# Side-chain changes in a minibinder against a VOC domain-containing protein

The target is a VOC domain-containing protein.

Target sequence: MSRIALVTLVVDDYDEAIRFYTEALGFRLVEDAPRPDGSRWVVVRPGGEGAELLLARAKGDAQRARVGDQTGGRVGFFLHTDDFARDHARMLAAGVTFLEEPRHEPYGSVAVFQDLYGNRWDLLQPAG

Starting binder sequence: QSREDRFRRRAREGYKEFLKNLEKNPEQYSRESLREVVEAFKKFEEEISEDDREKFEELKREYL

Predicted structure:
């Protein structure tokens, strides 16, 4: 059985990104290790099962252009929750921008939000 | 001017949105989830208006 272990998120600044993902989204900092080239190996994860995020500082103009725009405006990340109303309100308290009012669809409760850089994510509580 | 300053301003606006959602769909919040939300807003307590605080207390009496 194989699984996706890490997904890369290109960021401007390691520490600012760490604060957002841990404080605003409630993720845990799993690893933060210096590398010989001066970069850092930074991994954050949500509390449940699934892939972790590698926070990678942009190098060069091509990567800097992708900060906040990894999917050209499509929702690129899907965060599941066991309590949509609680987590939506907590994220509002943390200043997270939601791009729509909550929707309550047959498949679950959902709202699109933007991370620190403007990448689009779903917050989704699956039905059932 | 930092991203942190922007987040703080949005926390004030976020409280108003939370109150709107609570009033519209109170059944989506448990007592425990409401306590957790209140705790999350505490660190921005000084940024929440008196009118909004009074509105929350009114809604809390209705559902708690």
């Amino acid at each position: 059985m194989s699984r996706i272990a890490l997904v890369t998120l290109v960021v401007d600044d390691y520490d600012e990104a760490i604060r957002f993902y841990t404080e605003a989204l409630g993720f845990r900092l799993v690893e933060d290790a210096p590398r010989p080239d001066g970069s850092r190996w930074v991994v954050v994860r949500p509390g449940g099962e699934g892939a972790e995020l590698l926070l990678a500082r942009a190098k060069g103009d091509a990567q800097r252009a992708r900060v906040g725009d990894q999917t050209g405006g499509r929702v690129g990340f899907f965060l599941h929750t066991d309590d949509f109303a609680r987590d939506h309100a907590r994220m509002l308290a943390a200043g997270v921008t939601f791009l729509e009012e909550p929707r309550h669809e047959p498949y679950g409760s959902v709202a699109v939000f933007q991370d620190l850089y403007g990448n689009r994510w779903d917050l989704l509580q699956p039905a059932g | 001017q930092s991203r942190e300053d922007r987040f703080r301003r949005r926390a004030r606006e976020g409280y108003k949105e939370f109150l709107k959602n609570l009033e519209k769909n109170p059944e989506q919040y448990s007592r425990e989830s409401l306590r957790e939300v209140v705790e999350a807003f505490k660190k921005f307590e000084e940024e929440i208006s008196e009118d909004d605080r009074e509105k929350f207390e009114e809604l809390k009496r209705e559902y708690l």

All structures and binding effects described here are computed predictions, not measurements.

1. E17D shortens a glutamate in the binder's first helix that rests against target Leu92. Predicted affinity decreases sharply, and the starting design is kept. The mutant has no reliable modelled placement. Aspartate may bring its charge too near the leucine while offering less hydrocarbon to cover it.

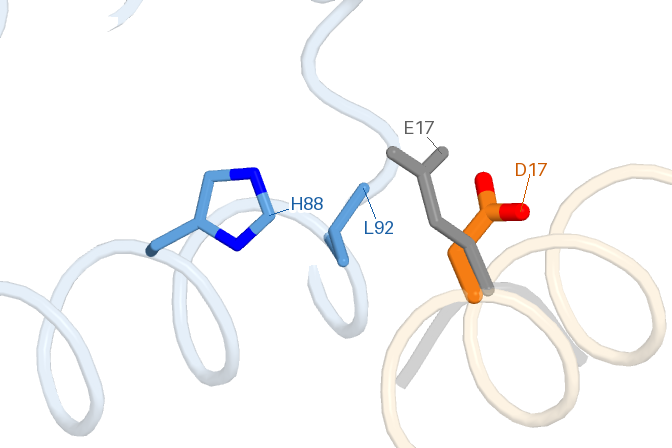
E17D near target His88 and Leu92, with the old side chain gray, the new one orange and target residues blue. Each close-up shows one of several predicted models, with close polar atoms joined by dashes; a bond that most other predictions lack is treated as absent in the text.

2. F41Y adds a hydroxyl to a ring in the binder's second helix that lies against target Leu92 and Ala93. Predicted binding is essentially unchanged, and the change is not adopted. Tyrosine keeps the Ala93 contact and hydrogen-bonds to the target backbone at Ala89 and Ala93, perhaps just offsetting the lost packing on Leu92.

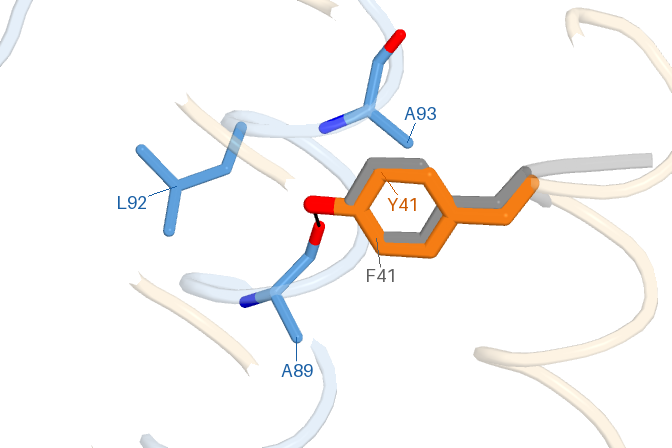
F41Y with target Ala89, Leu92 and Ala93.

3. E36R reverses the charge of a second-helix glutamate that touches target Arg86 and forms a salt bridge with target Arg90. Predicted binding is far weaker, so Glu36 stays. No dependable bound arrangement emerges, probably because the new arginine is repelled by those on the target.

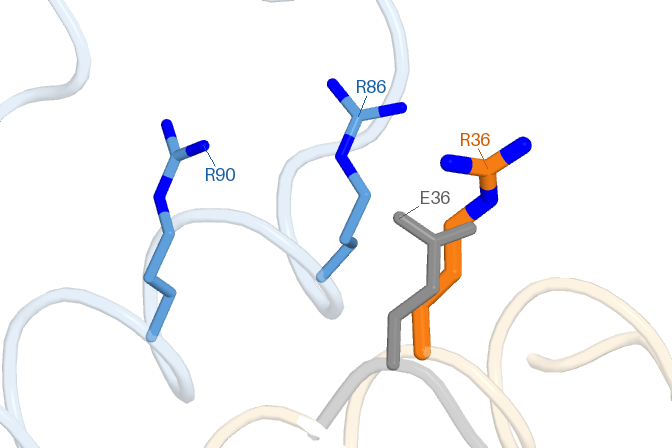
E36R beside target Arg86 and Arg90.

4. F44S replaces a second-helix phenylalanine, which leans on target Ala93, with a small polar residue. Predicted affinity increases greatly, and this mutant becomes the best design so far. Ser44 hydrogen-bonds to the backbone of Ala93. Elsewhere, binder Ser33 gains a hydrogen bond to target Asp83, binder Val37 meets target Arg86, and binder Lys24 loses its salt bridge to target Glu101. The same shifts accompanied F41Y without benefit, so the likelier cause is local: relief from a bulky ring, the new backbone bond, or both.

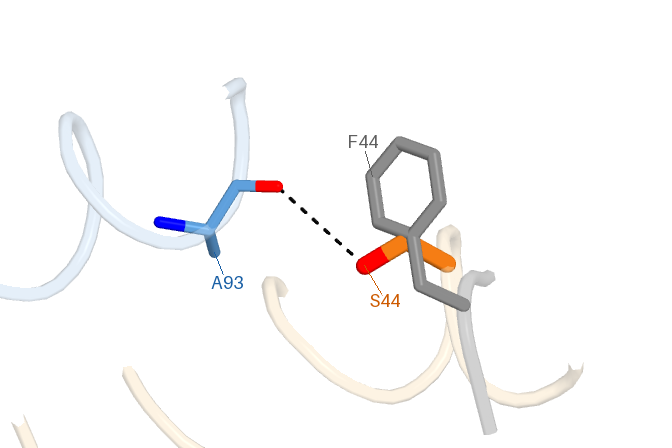
F44S next to target Ala93.

5. F41V, made with Ser44 in place, puts a short, branched side chain where the ring covers target Leu92 and Ala93. The result is a large decrease in predicted affinity, and Phe41 is retained. Valine only grazes Ala93, which suggests that hydrophobicity is not enough without reach.

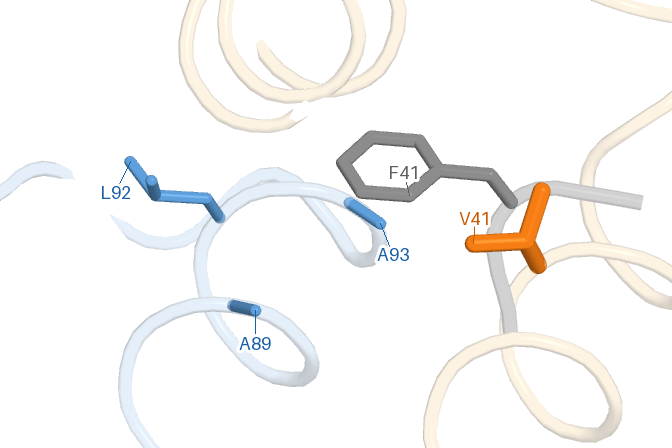
F41V with target Ala89, Leu92 and Ala93.

6. R53K exchanges basic residues in the binder's third helix, where the arginine has no lasting contact with the target. Predicted binding is weaker, and the mutant is dropped. Lysine makes no lasting contact either. Binder Lys24 regains target Glu101 while binder Ser33 loses target Asp83, but the contacts offer no clear explanation.

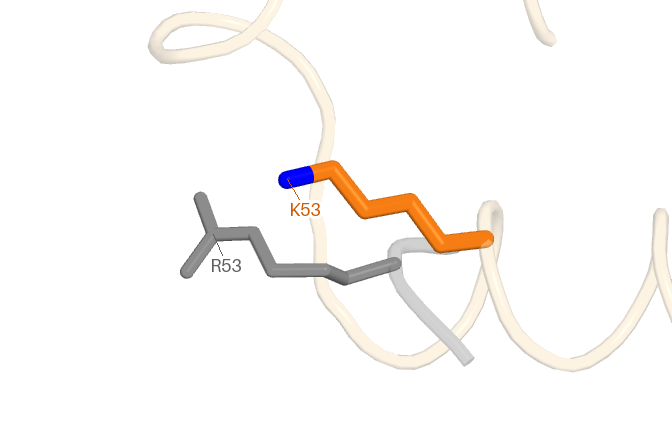
R53K, with the old binder laid onto the new pose and no target residue close enough to draw.

7. A11I enlarges a first-helix alanine that only brushes target Leu92, Ala93 and Gly95. Predicted affinity increases, making this mutant, with Ser44 and Ile11, the best design so far. Isoleucine settles against target Ala93 and Ala94, plausibly filling space that alanine left empty. Binder Arg10 also gains a hydrogen bond to the backbone of target Gly95, and binder Lys20 a salt bridge to target Glu101.

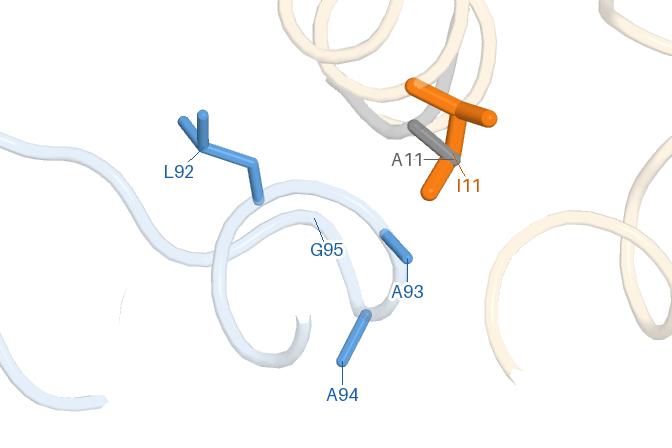
A11I facing target Leu92, Ala93, Ala94 and Gly95.

8. K24R alters a first-helix lysine that by now has no persistent partner on the target. Predicted affinity holds level, and Lys24 stays. Arginine finds no partner either, so the choice of basic residue seems to matter little. A salt bridge appears between binder Arg3 and target Glu16, without evident benefit.

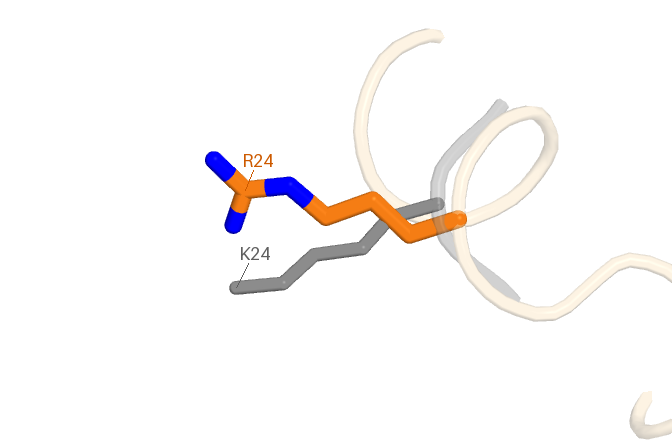
K24R, with no target residue near enough to be shown.

9. Q28D introduces a negative charge in the loop after the binder's first helix, where glutamine skims target Asp83, Ala85 and His104. Predicted binding is about the same, and the change is set aside. Aspartate remains in faint contact with Asp83 and Ala85, consistent with a peripheral position that contributes little.

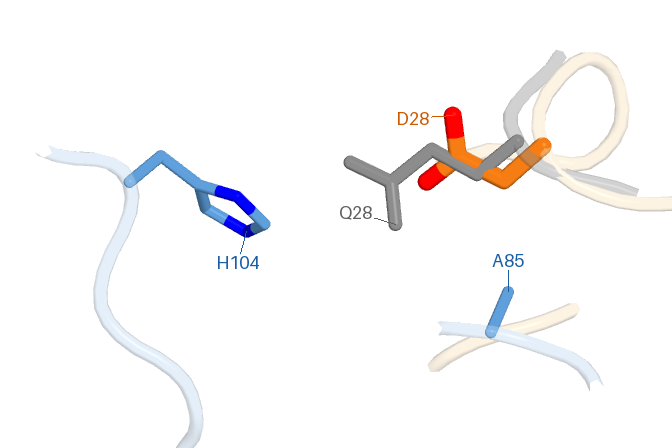
Q28D near target Ala85 and His104.

10. E17T places a small, uncharged residue at the binder position that rests on target Leu92. Predicted affinity is little altered, and Glu17 is kept. Threonine preserves the leucine contact, possibly through its methyl group. Although E17D was tested on an earlier design, the pair suggests that nonpolar contact matters more here than length or negative charge.

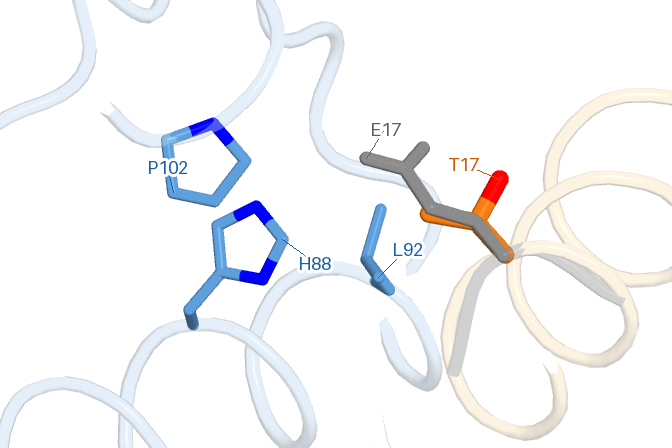
E17T among target His88, Leu92 and Pro102.

11. K20E reverses the charge of the first-helix lysine paired with target Glu101. There is no appreciable change in predicted binding, and the mutant is not taken forward. The salt bridge disappears and nothing replaces it. Such a pair may be worth little if water competes for both charges.

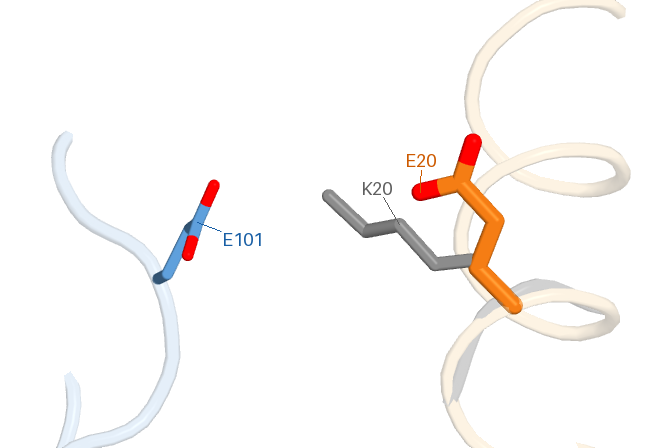
K20E and target Glu101.

12. F7R substitutes a flexible, charged side chain for the first-helix ring lying over target Ala94 and Gly95. Predicted affinity decreases steeply, so Phe7 remains. Arginine makes no sustained contact, and binder Ile11 loses its packing on target Ala93. This patch, with only a methyl group and backbone to offer, probably suits a ring better.

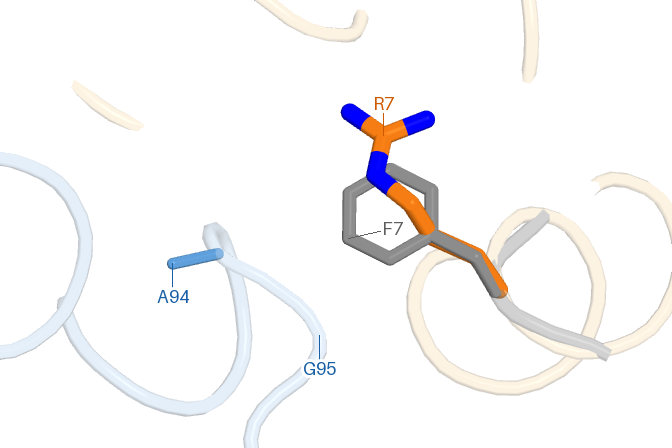
F7R by target Ala94 and Gly95.

13. V37E makes an acid of the second-helix valine that nestles against target Arg86 and Ala89. Predicted binding becomes much weaker, and the change is discarded. The binder can no longer be placed with confidence. Despite the nearby arginine, a carboxylate probably pays too much for shedding water against the alanine.

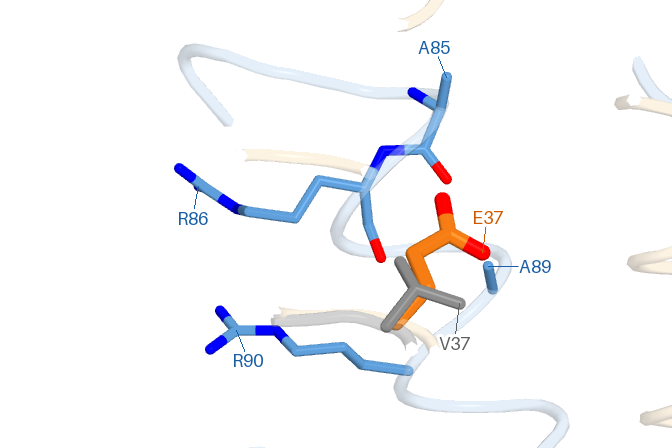
V37E laid onto the earlier design's pose, with target Ala85, Arg86, Ala89 and Arg90.

14. N21L makes a first-helix position hydrophobic where asparagine lightly touches target His88. Predicted affinity stays much as it was, and Asn21 is retained. Leucine reaches target Pro102 and binder Gln28 settles on target Ala85, but binder Val37 loses target Arg86. These gains and losses may cancel.

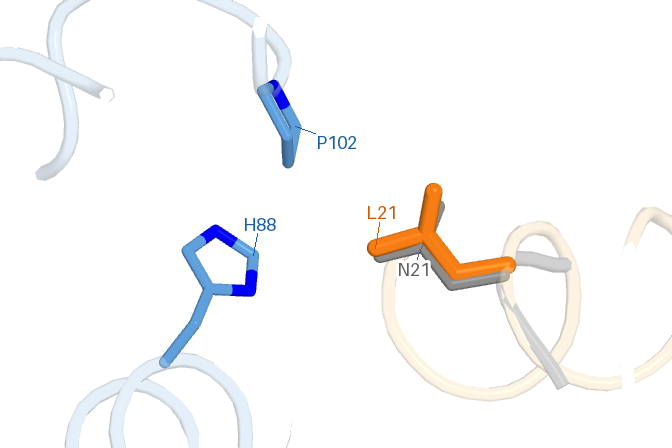
N21L with target His88 and Pro102.

15. A40Q lengthens a second-helix alanine that sits against target Arg90. Predicted affinity decreases, and Ala40 stays. Glutamine touches target Ala93 as well as Arg90, yet binder Val37 loses target Arg86. The added bulk may keep the helix from seating closely.

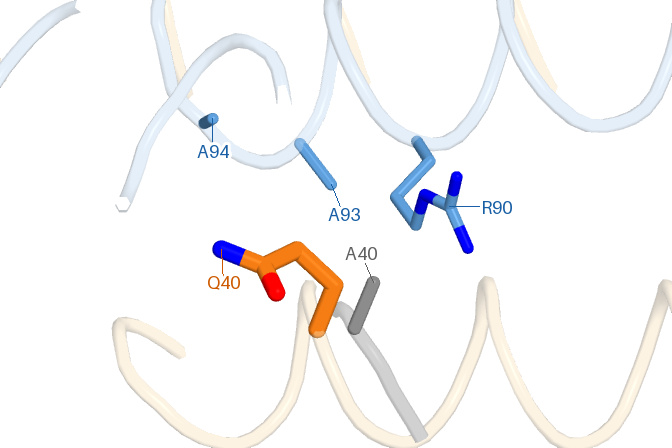
A40Q beside target Arg90, Ala93 and Ala94.

16. F7H puts a smaller, more polar ring in place of the phenylalanine over target Ala94 and Gly95. Predicted binding is comparable, and the change is not kept. Histidine still lies on Gly95, and binder Arg10 gains a hydrogen bond to target Thr97, while binder Ile11 loses its packing on target Ala93 and Ala94. Since this is tolerated, the F7R penalty more likely reflects the missing ring or added charge than the disturbance of Ile11.

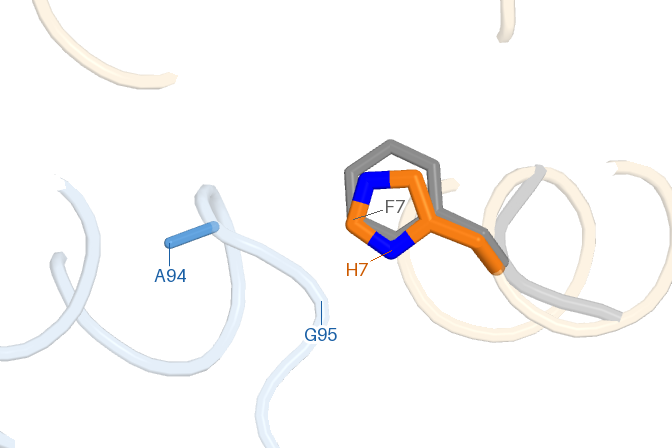
F7H by target Ala94 and Gly95.

17. F41S replaces the binder ring on target Leu92 and Ala93 with a small polar side chain. A large decrease in predicted affinity follows, and the mutant is dropped. Serine scarcely reaches Ala93, and binder Arg10, Ile11 and Lys20 lose interactions with target Gly95, Ala93 and Glu101, respectively. New contacts from binder Arg3 evidently do not compensate. With the valine and tyrosine results, this points to a need for a large ring.

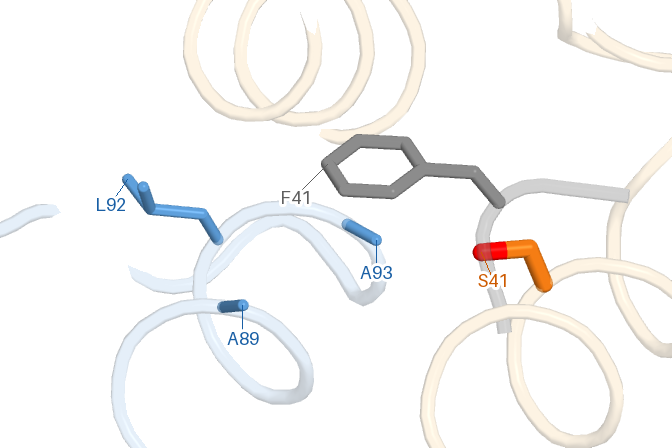
F41S with target Ala89, Leu92 and Ala93.

18. E36L removes the charge of the binder glutamate paired with target Arg90. Predicted affinity is effectively unchanged, and Glu36 is kept. Leucine only brushes target Arg86 and Arg90. The salt bridge thus appears dispensable, which supports repulsion as the reason for the E36R result.

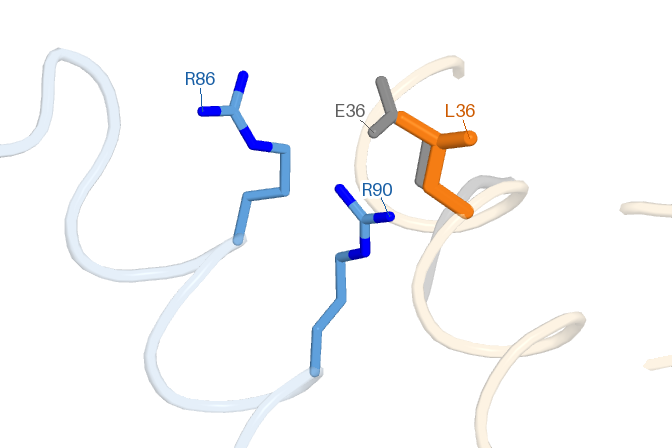
E36L beside target Arg86 and Arg90.

The best design overall carries A11I/F44S. Its predicted binding is far stronger than that of the starting design, and its interface is modelled with confidence.

Final binder sequence: QSREDRFRRRIREGYKEFLKNLEKNPEQYSRESLREVVEAFKKSEEEISEDDREKFEELKREYL

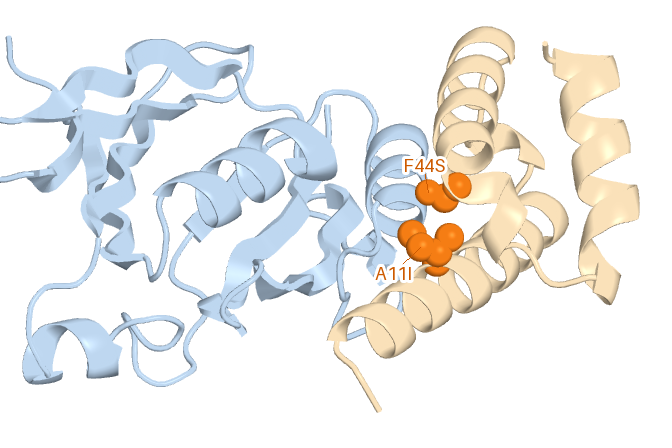
The final complex, with the target pale blue, the binder pale orange and the side chains that differ from the start as orange spheres.

The predictions favor a binder that closely covers the target helix from Ala85 to Ala94 and the adjoining Gly95. On the binder, they favor a large aromatic residue at 41 against target Leu92 and Ala93, a ring at 7 over Gly95, isoleucine at 11 against Ala93 and Ala94, and valine at 37 against Arg86 and Ala89. Small side chains suit binder positions 40 and 44, although the Ser44 hydrogen bond does not persist in the final model. Position 17 accepts glutamate or threonine against target Leu92. Binder Arg10, Phe18, Tyr29 and Ser33 also contact the target but were not varied.

The salt bridges from binder positions 20 and 36 appear optional. The predictions disfavor arginine at 7 or 36, aspartate at 17, glutamate at 37, glutamine at 40, small residues at 41, phenylalanine at 44 and, for reasons that remain unclear, lysine at 53.